The surface that the binder covered on the flagellar protein FliJ from Atopomonas lay along two helical stretches, where aromatic and leucine side chains were flanked by charged and polar ones. The binder was an 81-residue minibinder. All structures and effects described here came from computation, not from experiment.

Target sequence: MADARIQRLMPAVMLAEKAEREAARVLGQCQQQLQGALNKLEELEQYRGEYQANWLESGRKGVSADWIQRYQRFLAQLDTAIMQQQQVVSLRRNHQEKAALQWRARQGRLEALRKVIERYRAEAAHKGALAEQKQLDELVARSHWRNRQP

Starting binder sequence: MSKDEKLYERIKELFKERGLEDEFKKEIEELVKEYGLEKLPDLVPNLILEMAVRPDSEDEAKSKAIVEALREAYREFFASL

In silico complex, binder last:
Amino acid sequence: MADARIQRLMPAVMLAEKAEREAARVLGQCQQQLQGALNKLEELEQYRGEYQANWLESGRKGVSADWIQRYQRFLAQLDTAIMQQQQVVSLRRNHQEKAALQWRARQGRLEALRKVIERYRAEAAHKGALAEQKQLDELVARSHWRNRQP
Amino acid sequence: MSKDEKLYERIKELFKERGLEDEFKKEIEELVKEYGLEKLPDLVPNLILEMAVRPDSEDEAKSKAIVEALREAYREFFASL
Repeated sequence: MADARIQRLMPAVMLAEKAEREAARVLGQCQQQLQGALNKLEELEQYRGEYQANWLESGRKGVSADWIQRYQRFLAQLDTAIMQQQQVVSLRRNHQEKAALQWRARQGRLEALRKVIERYRAEAAHKGALAEQKQLDELVARSHWRNRQP
Repeated sequence: MSKDEKLYERIKELFKERGLEDEFKKEIEELVKEYGLEKLPDLVPNLILEMAVRPDSEDEAKSKAIVEALREAYREFFASL
């Protein structure tokens, strides 16, 4: 027969499990968004490296004034885009950190409830074992008493 | 053929190779119609950067293919300056 204390806790456990799953889902979404923003920043930094390498190679050959102006303009635009993407990364990190805190709180609540249930199960098992041992002791004692003759 | 025309035709070729003919008409042809062929070399770098940071959830493979084509064409154009 199920322990009544455990049955009384089950609605709270089910709600805590649901809350933990939802927080985990949100954290996963935040992690994916952060990774996406980091990938885009890496791509922009790669573009910048390629253009700087082209500048160094062209500088050894001599270049037109038009080339210099286009190169400088594009690098300035690229540096601006990188700075803006760094801000997106920072925002996504903040969102991920907040989601991780929420998930840990839900996890802690669920673990606390599970520990209470395990304690109740252990108490019930102990009481059952004591009752069974007492019954066995009475049967042995009764058998020994019965076998004695006047 | 002018350097600007070479850039335009190279973008057209690279888009065709990637199955992006509709996107070429929608994006590149319209830019040239609105601003003129001579402005294309100024506009392509801006388009590359704008597309590189687009959200991943919309046509990511198509956007990457467009960016790759534009980068390749612009690299050749830039080397010819």

The binder met this surface mainly through its third and fourth helices. Each variant was built on the template, meaning the best design up to that point, and compared with it. Substitutions always refer to the binder, and target residues are marked as such.

The first variant carried V53I, in the third helix, where valine packed against target L44. Its affinity was estimated to be close to the template's, and it was not kept. Isoleucine touched the same leucine, so the extra carbon apparently had little to add.

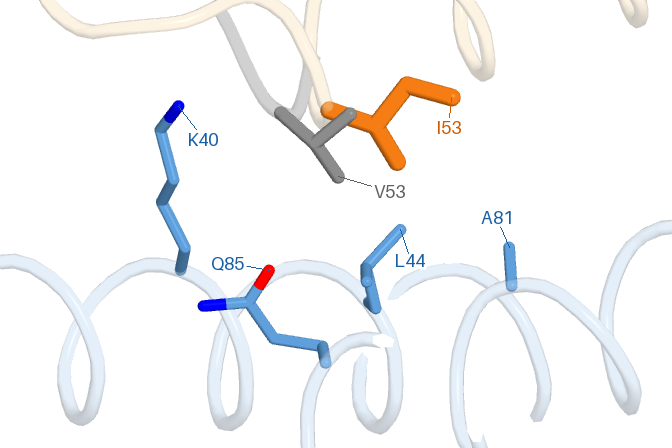
V53I is shown with target K40, L44, A81 and Q85, with the old side chain in gray, the new one in orange and target residues in blue. Here and below, any dashes link polar atoms that lie close in one sampled model; a bond that most other predictions lack is treated as absent in the text.

Next door, A52M replaced an alanine that only grazed target K40, E43, L44 and Y47. With this substitution, the binder was predicted to bind far more tightly, and the variant became the template. Methionine settled against target E43, L44 and Y47, probably filling space that alanine was too short to reach.

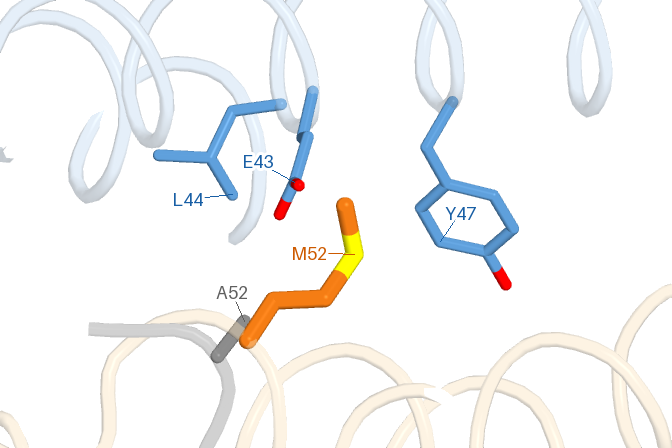
A52M is shown with target E43, L44 and Y47.

I48L swapped in an isomer at a third-helix position resting on target Y47. In the computational screen it left binding about the same, and isoleucine stayed. The binder shifted and traded some contacts elsewhere, but leucine still met the tyrosine, suggesting that either shape could serve.

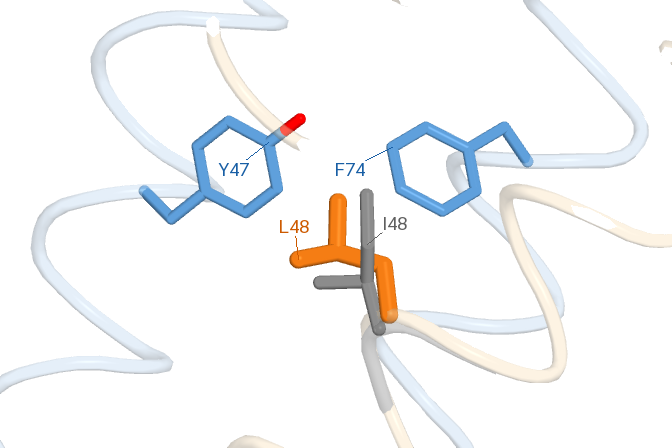
I48L is shown with target Y47 and F74, the old binder overlaid on the new pose.

In the fourth helix, R71K replaced an arginine that lay against target Y47 and formed a salt bridge with target E50. The variant's estimated affinity was higher, and it became the template. Lysine kept the tyrosine contact but gave up the bridge. The binder moved, with D42 gaining a salt bridge to target R73, N46 a hydrogen bond to target Q77, and F78 a backbone hydrogen bond to target W67. The new seating may have helped, although the first two bonds had also appeared with I48L, to no net benefit.

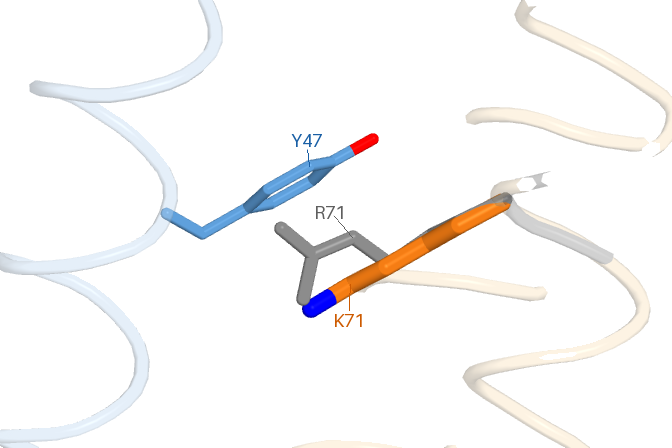
R71K is shown with target Y47, the old binder overlaid on the new pose.

F77V shrank a fourth-helix phenylalanine that merely brushed target R70. Once it was made, the binder was expected to bind far more loosely, so it was dropped. Valine had no lasting target contact, and the binder shifted, losing all three bonds gained with R71K. The ring may have supported the binder's own packing and thereby its position on the target.

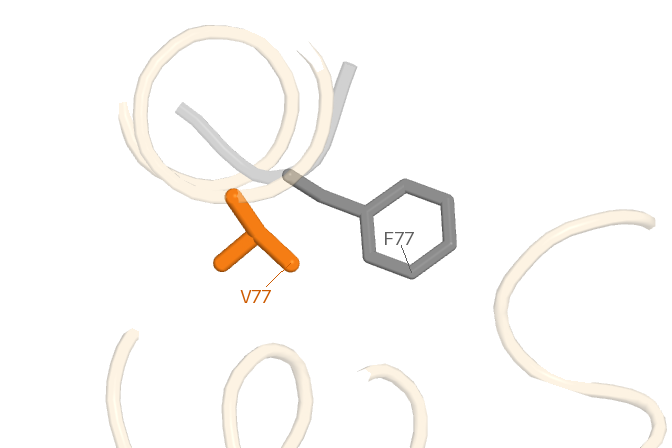
F77V is shown with the old binder overlaid on the new pose and no target residue near enough to draw.

M52K put a charge on the position nestled against target E43, L44 and Y47. The screen predicted weaker binding, and methionine was retained. Lysine still reached target L44 and Y47, but it lost the contact with target E43 instead of forming a salt bridge, and the pose changed. This spot seemed to prefer a long, uncharged side chain.

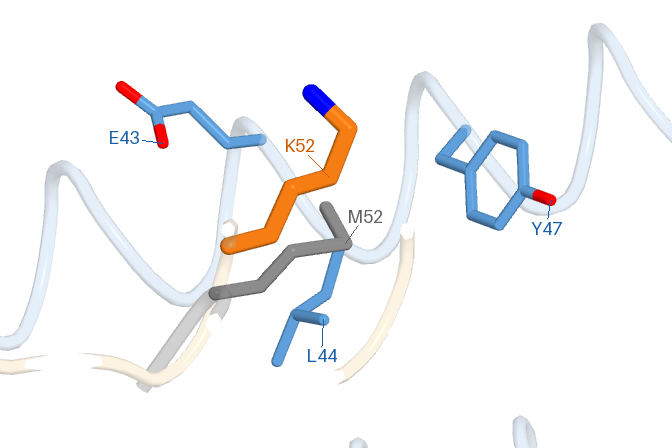
M52K is shown with target E43, L44 and Y47.

K71I replaced the lysine lying on target Y47 with a branched hydrophobic residue. Affinity was estimated to be far below the template's, and the variant was discarded. Isoleucine also packed on the tyrosine, yet the three bonds that came with R71K disappeared. Touching that ring was evidently not enough, and lysine's flexibility or charge may have mattered.

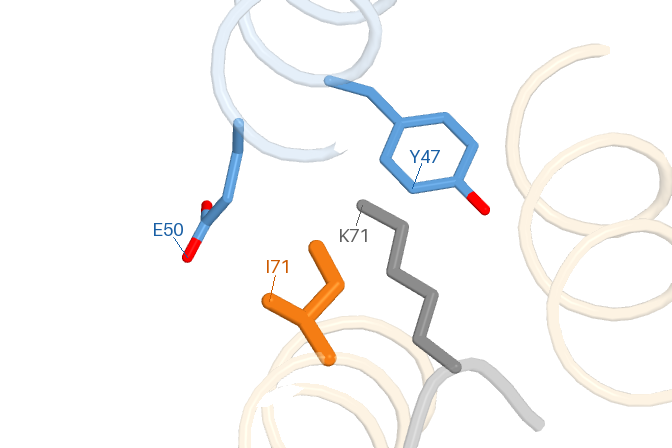
K71I is shown with target Y47 and E50.

The next variant combined V53D and L81F. The valine had packed against target L44 and made a backbone hydrogen bond to target K40, while the terminal leucine rested on target W67. With both in place, the modelled binder held on far more loosely, and neither was kept. Phenylalanine still met the tryptophan, but aspartate lost the leucine and scarcely reached target K40, and the binder shifted. A charge beside a hydrophobic patch was a plausible cause, though the two effects could not be separated.

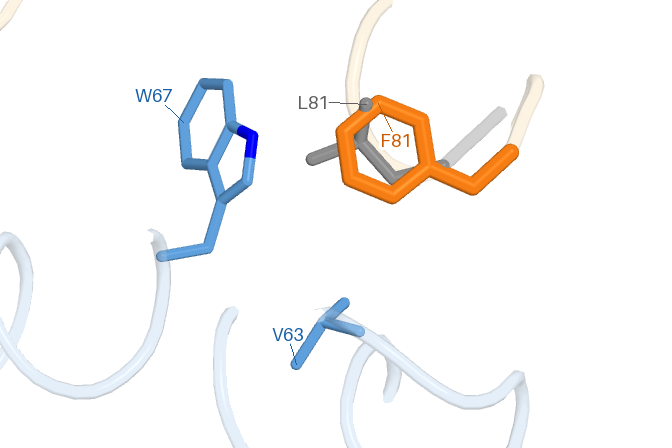
L81F is shown with target V63 and W67, the old binder overlaid on the new pose.

E34D shortened a second-helix glutamate that had no stable contact with the target. It was predicted to leave binding essentially unchanged and was not carried forward. Aspartate made no contact either, as suited a position away from the interface.

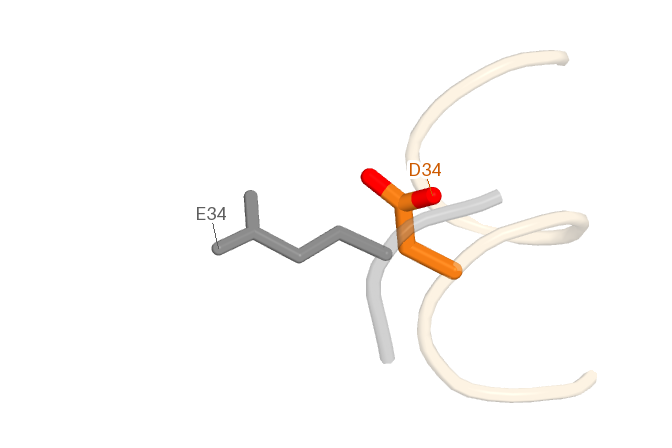
E34D is shown with no target residue near enough to draw.

L49I and F77R were tested together. The leucine sat against target F74, Q77 and L78, and the phenylalanine lightly touched target R70. The pair's estimated affinity was much lower, so the template stood. Isoleucine kept target F74 and L78 but lost target Q77, as did binder N46, while arginine found no steady partner. Either substitution could have been responsible, although F77V had already suggested that removing the ring was costly.

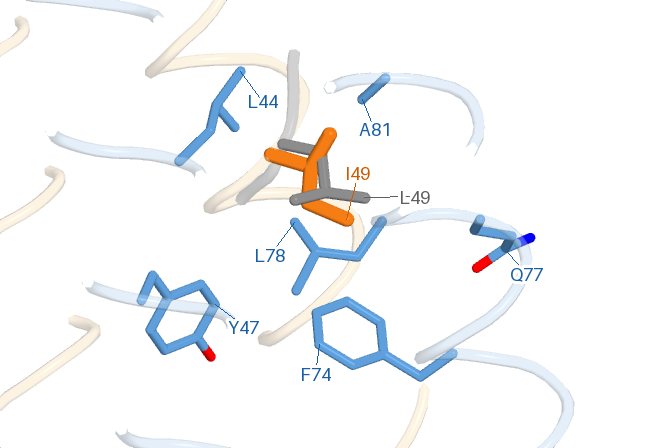
L49I is shown with target L44, Y47, F74, Q77, L78 and A81.

F78I altered a fourth-helix residue that packed among target Y51, W67, R70 and Y71 and bonded to target W67 through the backbone. The binder was expected to bind much as before, and the substitution was left out. Isoleucine instead lay against target N54 and W55, with a backbone hydrogen bond to target S58. These new partners may have compensated for the old ones.

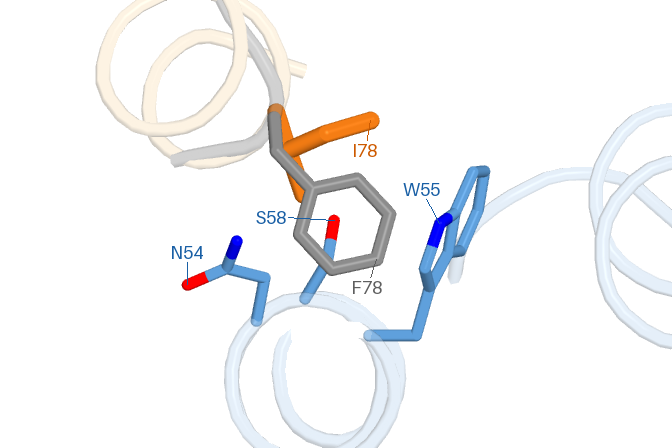
F78I is shown with target N54, W55 and S58, the old binder overlaid on the new pose.

F78K placed a lysine in that same largely aromatic cluster. In the screen it greatly weakened predicted binding and was rejected. Lysine only skimmed target S58 and W67, and the displaced binder lost its bonds to target R73 and Q77. A positive charge probably made a poor replacement for hydrophobic packing, especially near target R70.

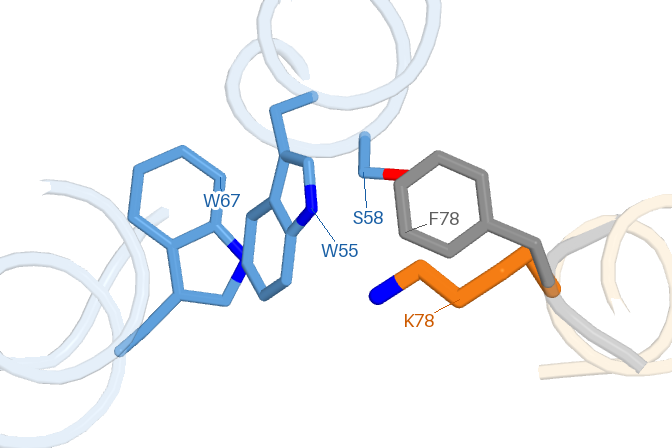
F78K is shown with target W55, S58 and W67, the old binder overlaid on the new pose.

L81Q made the terminal residue on target W67 polar. Estimated affinity fell far below the template's, and leucine remained. Glutamine still touched the tryptophan, so the contacts alone did not explain the drop. An amide may simply have been a poorer cover for the ring.

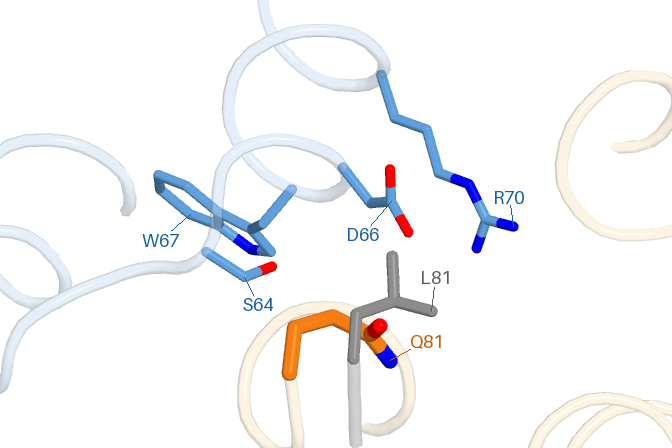
L81Q is shown with target S64, D66, W67 and R70.

K71W brought a large ring to the position where lysine met target Y47. The resulting binder was predicted to bind more loosely and was set aside. Tryptophan reached target Y47, Y51 and F74, but binder I48 lost its own hold on target Y47. The added bulk may have crowded out useful packing.

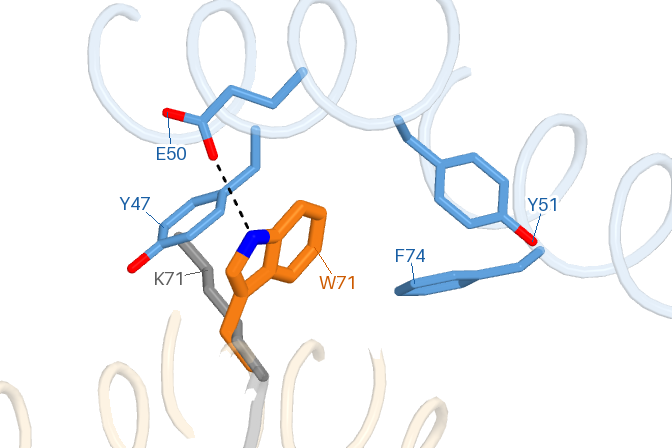
K71W is shown with target Y47, E50, Y51 and F74.

Another pair joined D4E, at a first-helix position with no steady target contact, to F78M, where phenylalanine touched target Y51, W67, R70 and Y71. Together they were predicted to strengthen binding, and this variant became the template. Glutamate stayed clear of the target. Methionine kept target W67, R70 and Y71, though not target Y51 or the backbone bond, and binder L81 gained contact with target D66. A flexible hydrophobic chain may have fitted the cluster better, but neither substitution was tested alone.

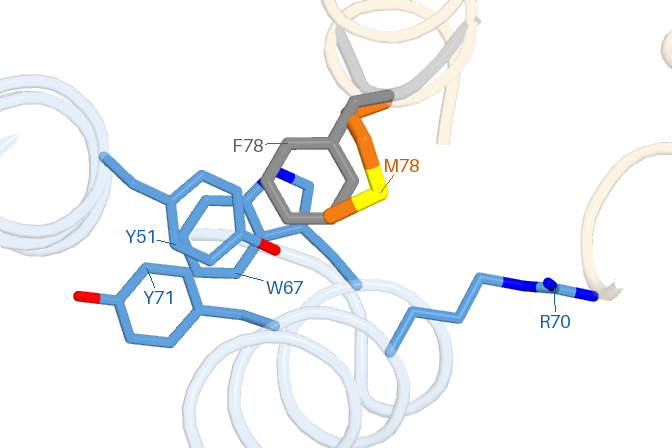
F78M is shown with target Y51, W67, R70 and Y71.

N46Q lengthened the third-helix asparagine that hydrogen-bonded to target Q77. Its estimated affinity was near the template's, and asparagine was kept. Glutamine hardly reached that partner, which suggested that this bond contributed little by itself.

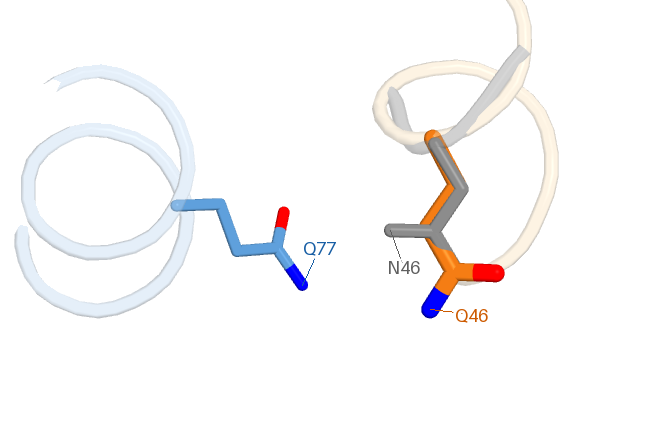
N46Q is shown with target Q77.

R54K changed a loop residue with a backbone hydrogen bond to target K40. The modelled binder bound about as before, so the template was unchanged. The bond survived, presumably because it did not depend on this side chain.

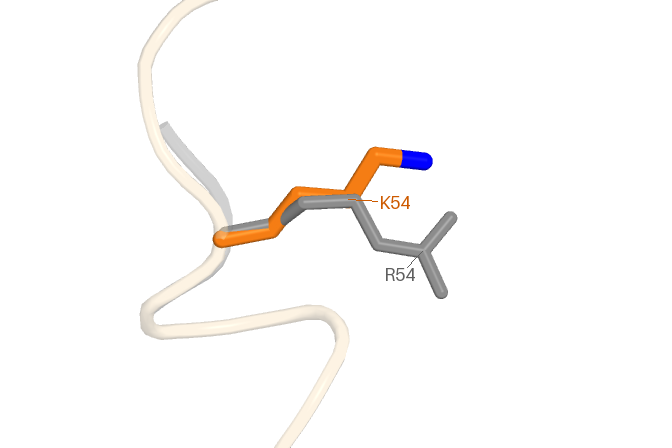
R54K is shown with no target residue near enough to draw.

E60S removed a charge from a fourth-helix position that had no regular target partner. The screen predicted little change in binding, and it was not adopted. Serine likewise stayed out of contact, which probably explained the indifference.

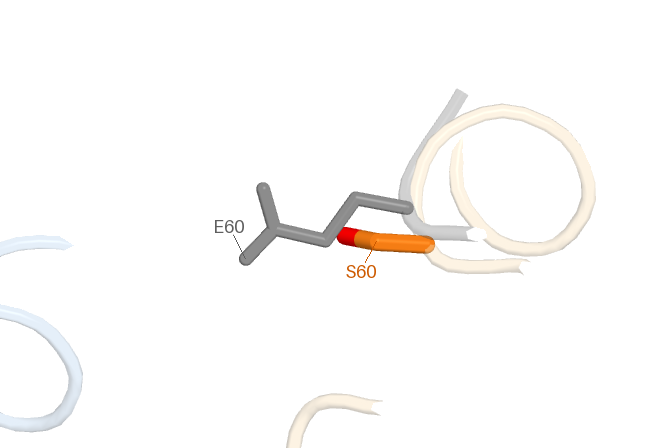
E60S is shown with no target residue near enough to draw.

The best design overall therefore carried D4E, A52M, R71K and F78M. It was predicted to bind far better than the starting design, and its interface was modelled with confidence.

Final binder sequence: MSKEEKLYERIKELFKERGLEDEFKKEIEELVKEYGLEKLPDLVPNLILEMMVRPDSEDEAKSKAIVEALKEAYREFMASL

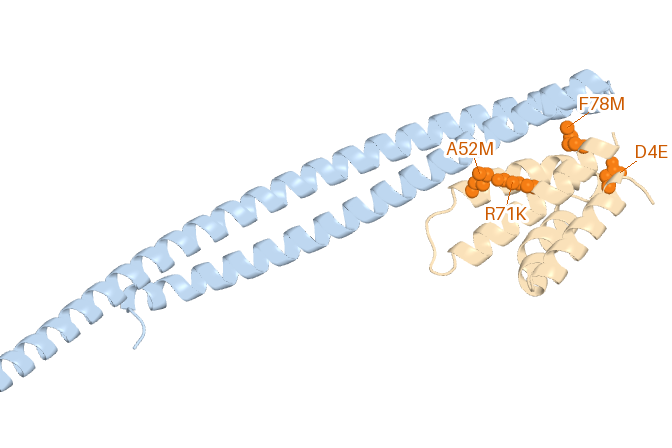
The final complex is shown with the target in pale blue, the binder in pale orange and the side chains that differ from the start as orange spheres.

For this target, the predictions favored hydrophobic packing at both ends of the site. At one end, binder position 52 did best with methionine against target E43, L44 and Y47, beside valine or isoleucine at 53 and isoleucine or leucine at 48. At the other, target W67 was best served by a hydrophobic residue at 78, methionine in the best design, and leucine at 81. Between them, binder P45 and L49 covered target F74, lysine was preferred at 71, and phenylalanine was worth keeping at 77. Salt bridges bordered this core, from binder D42 to target R70 and R73, binder D56 to target K40, and binder K64 to target E43. The predictions argued against lysine at 52 or 78, glutamine at 81, isoleucine or tryptophan at 71, valine at 77 and, less certainly, aspartate at 53.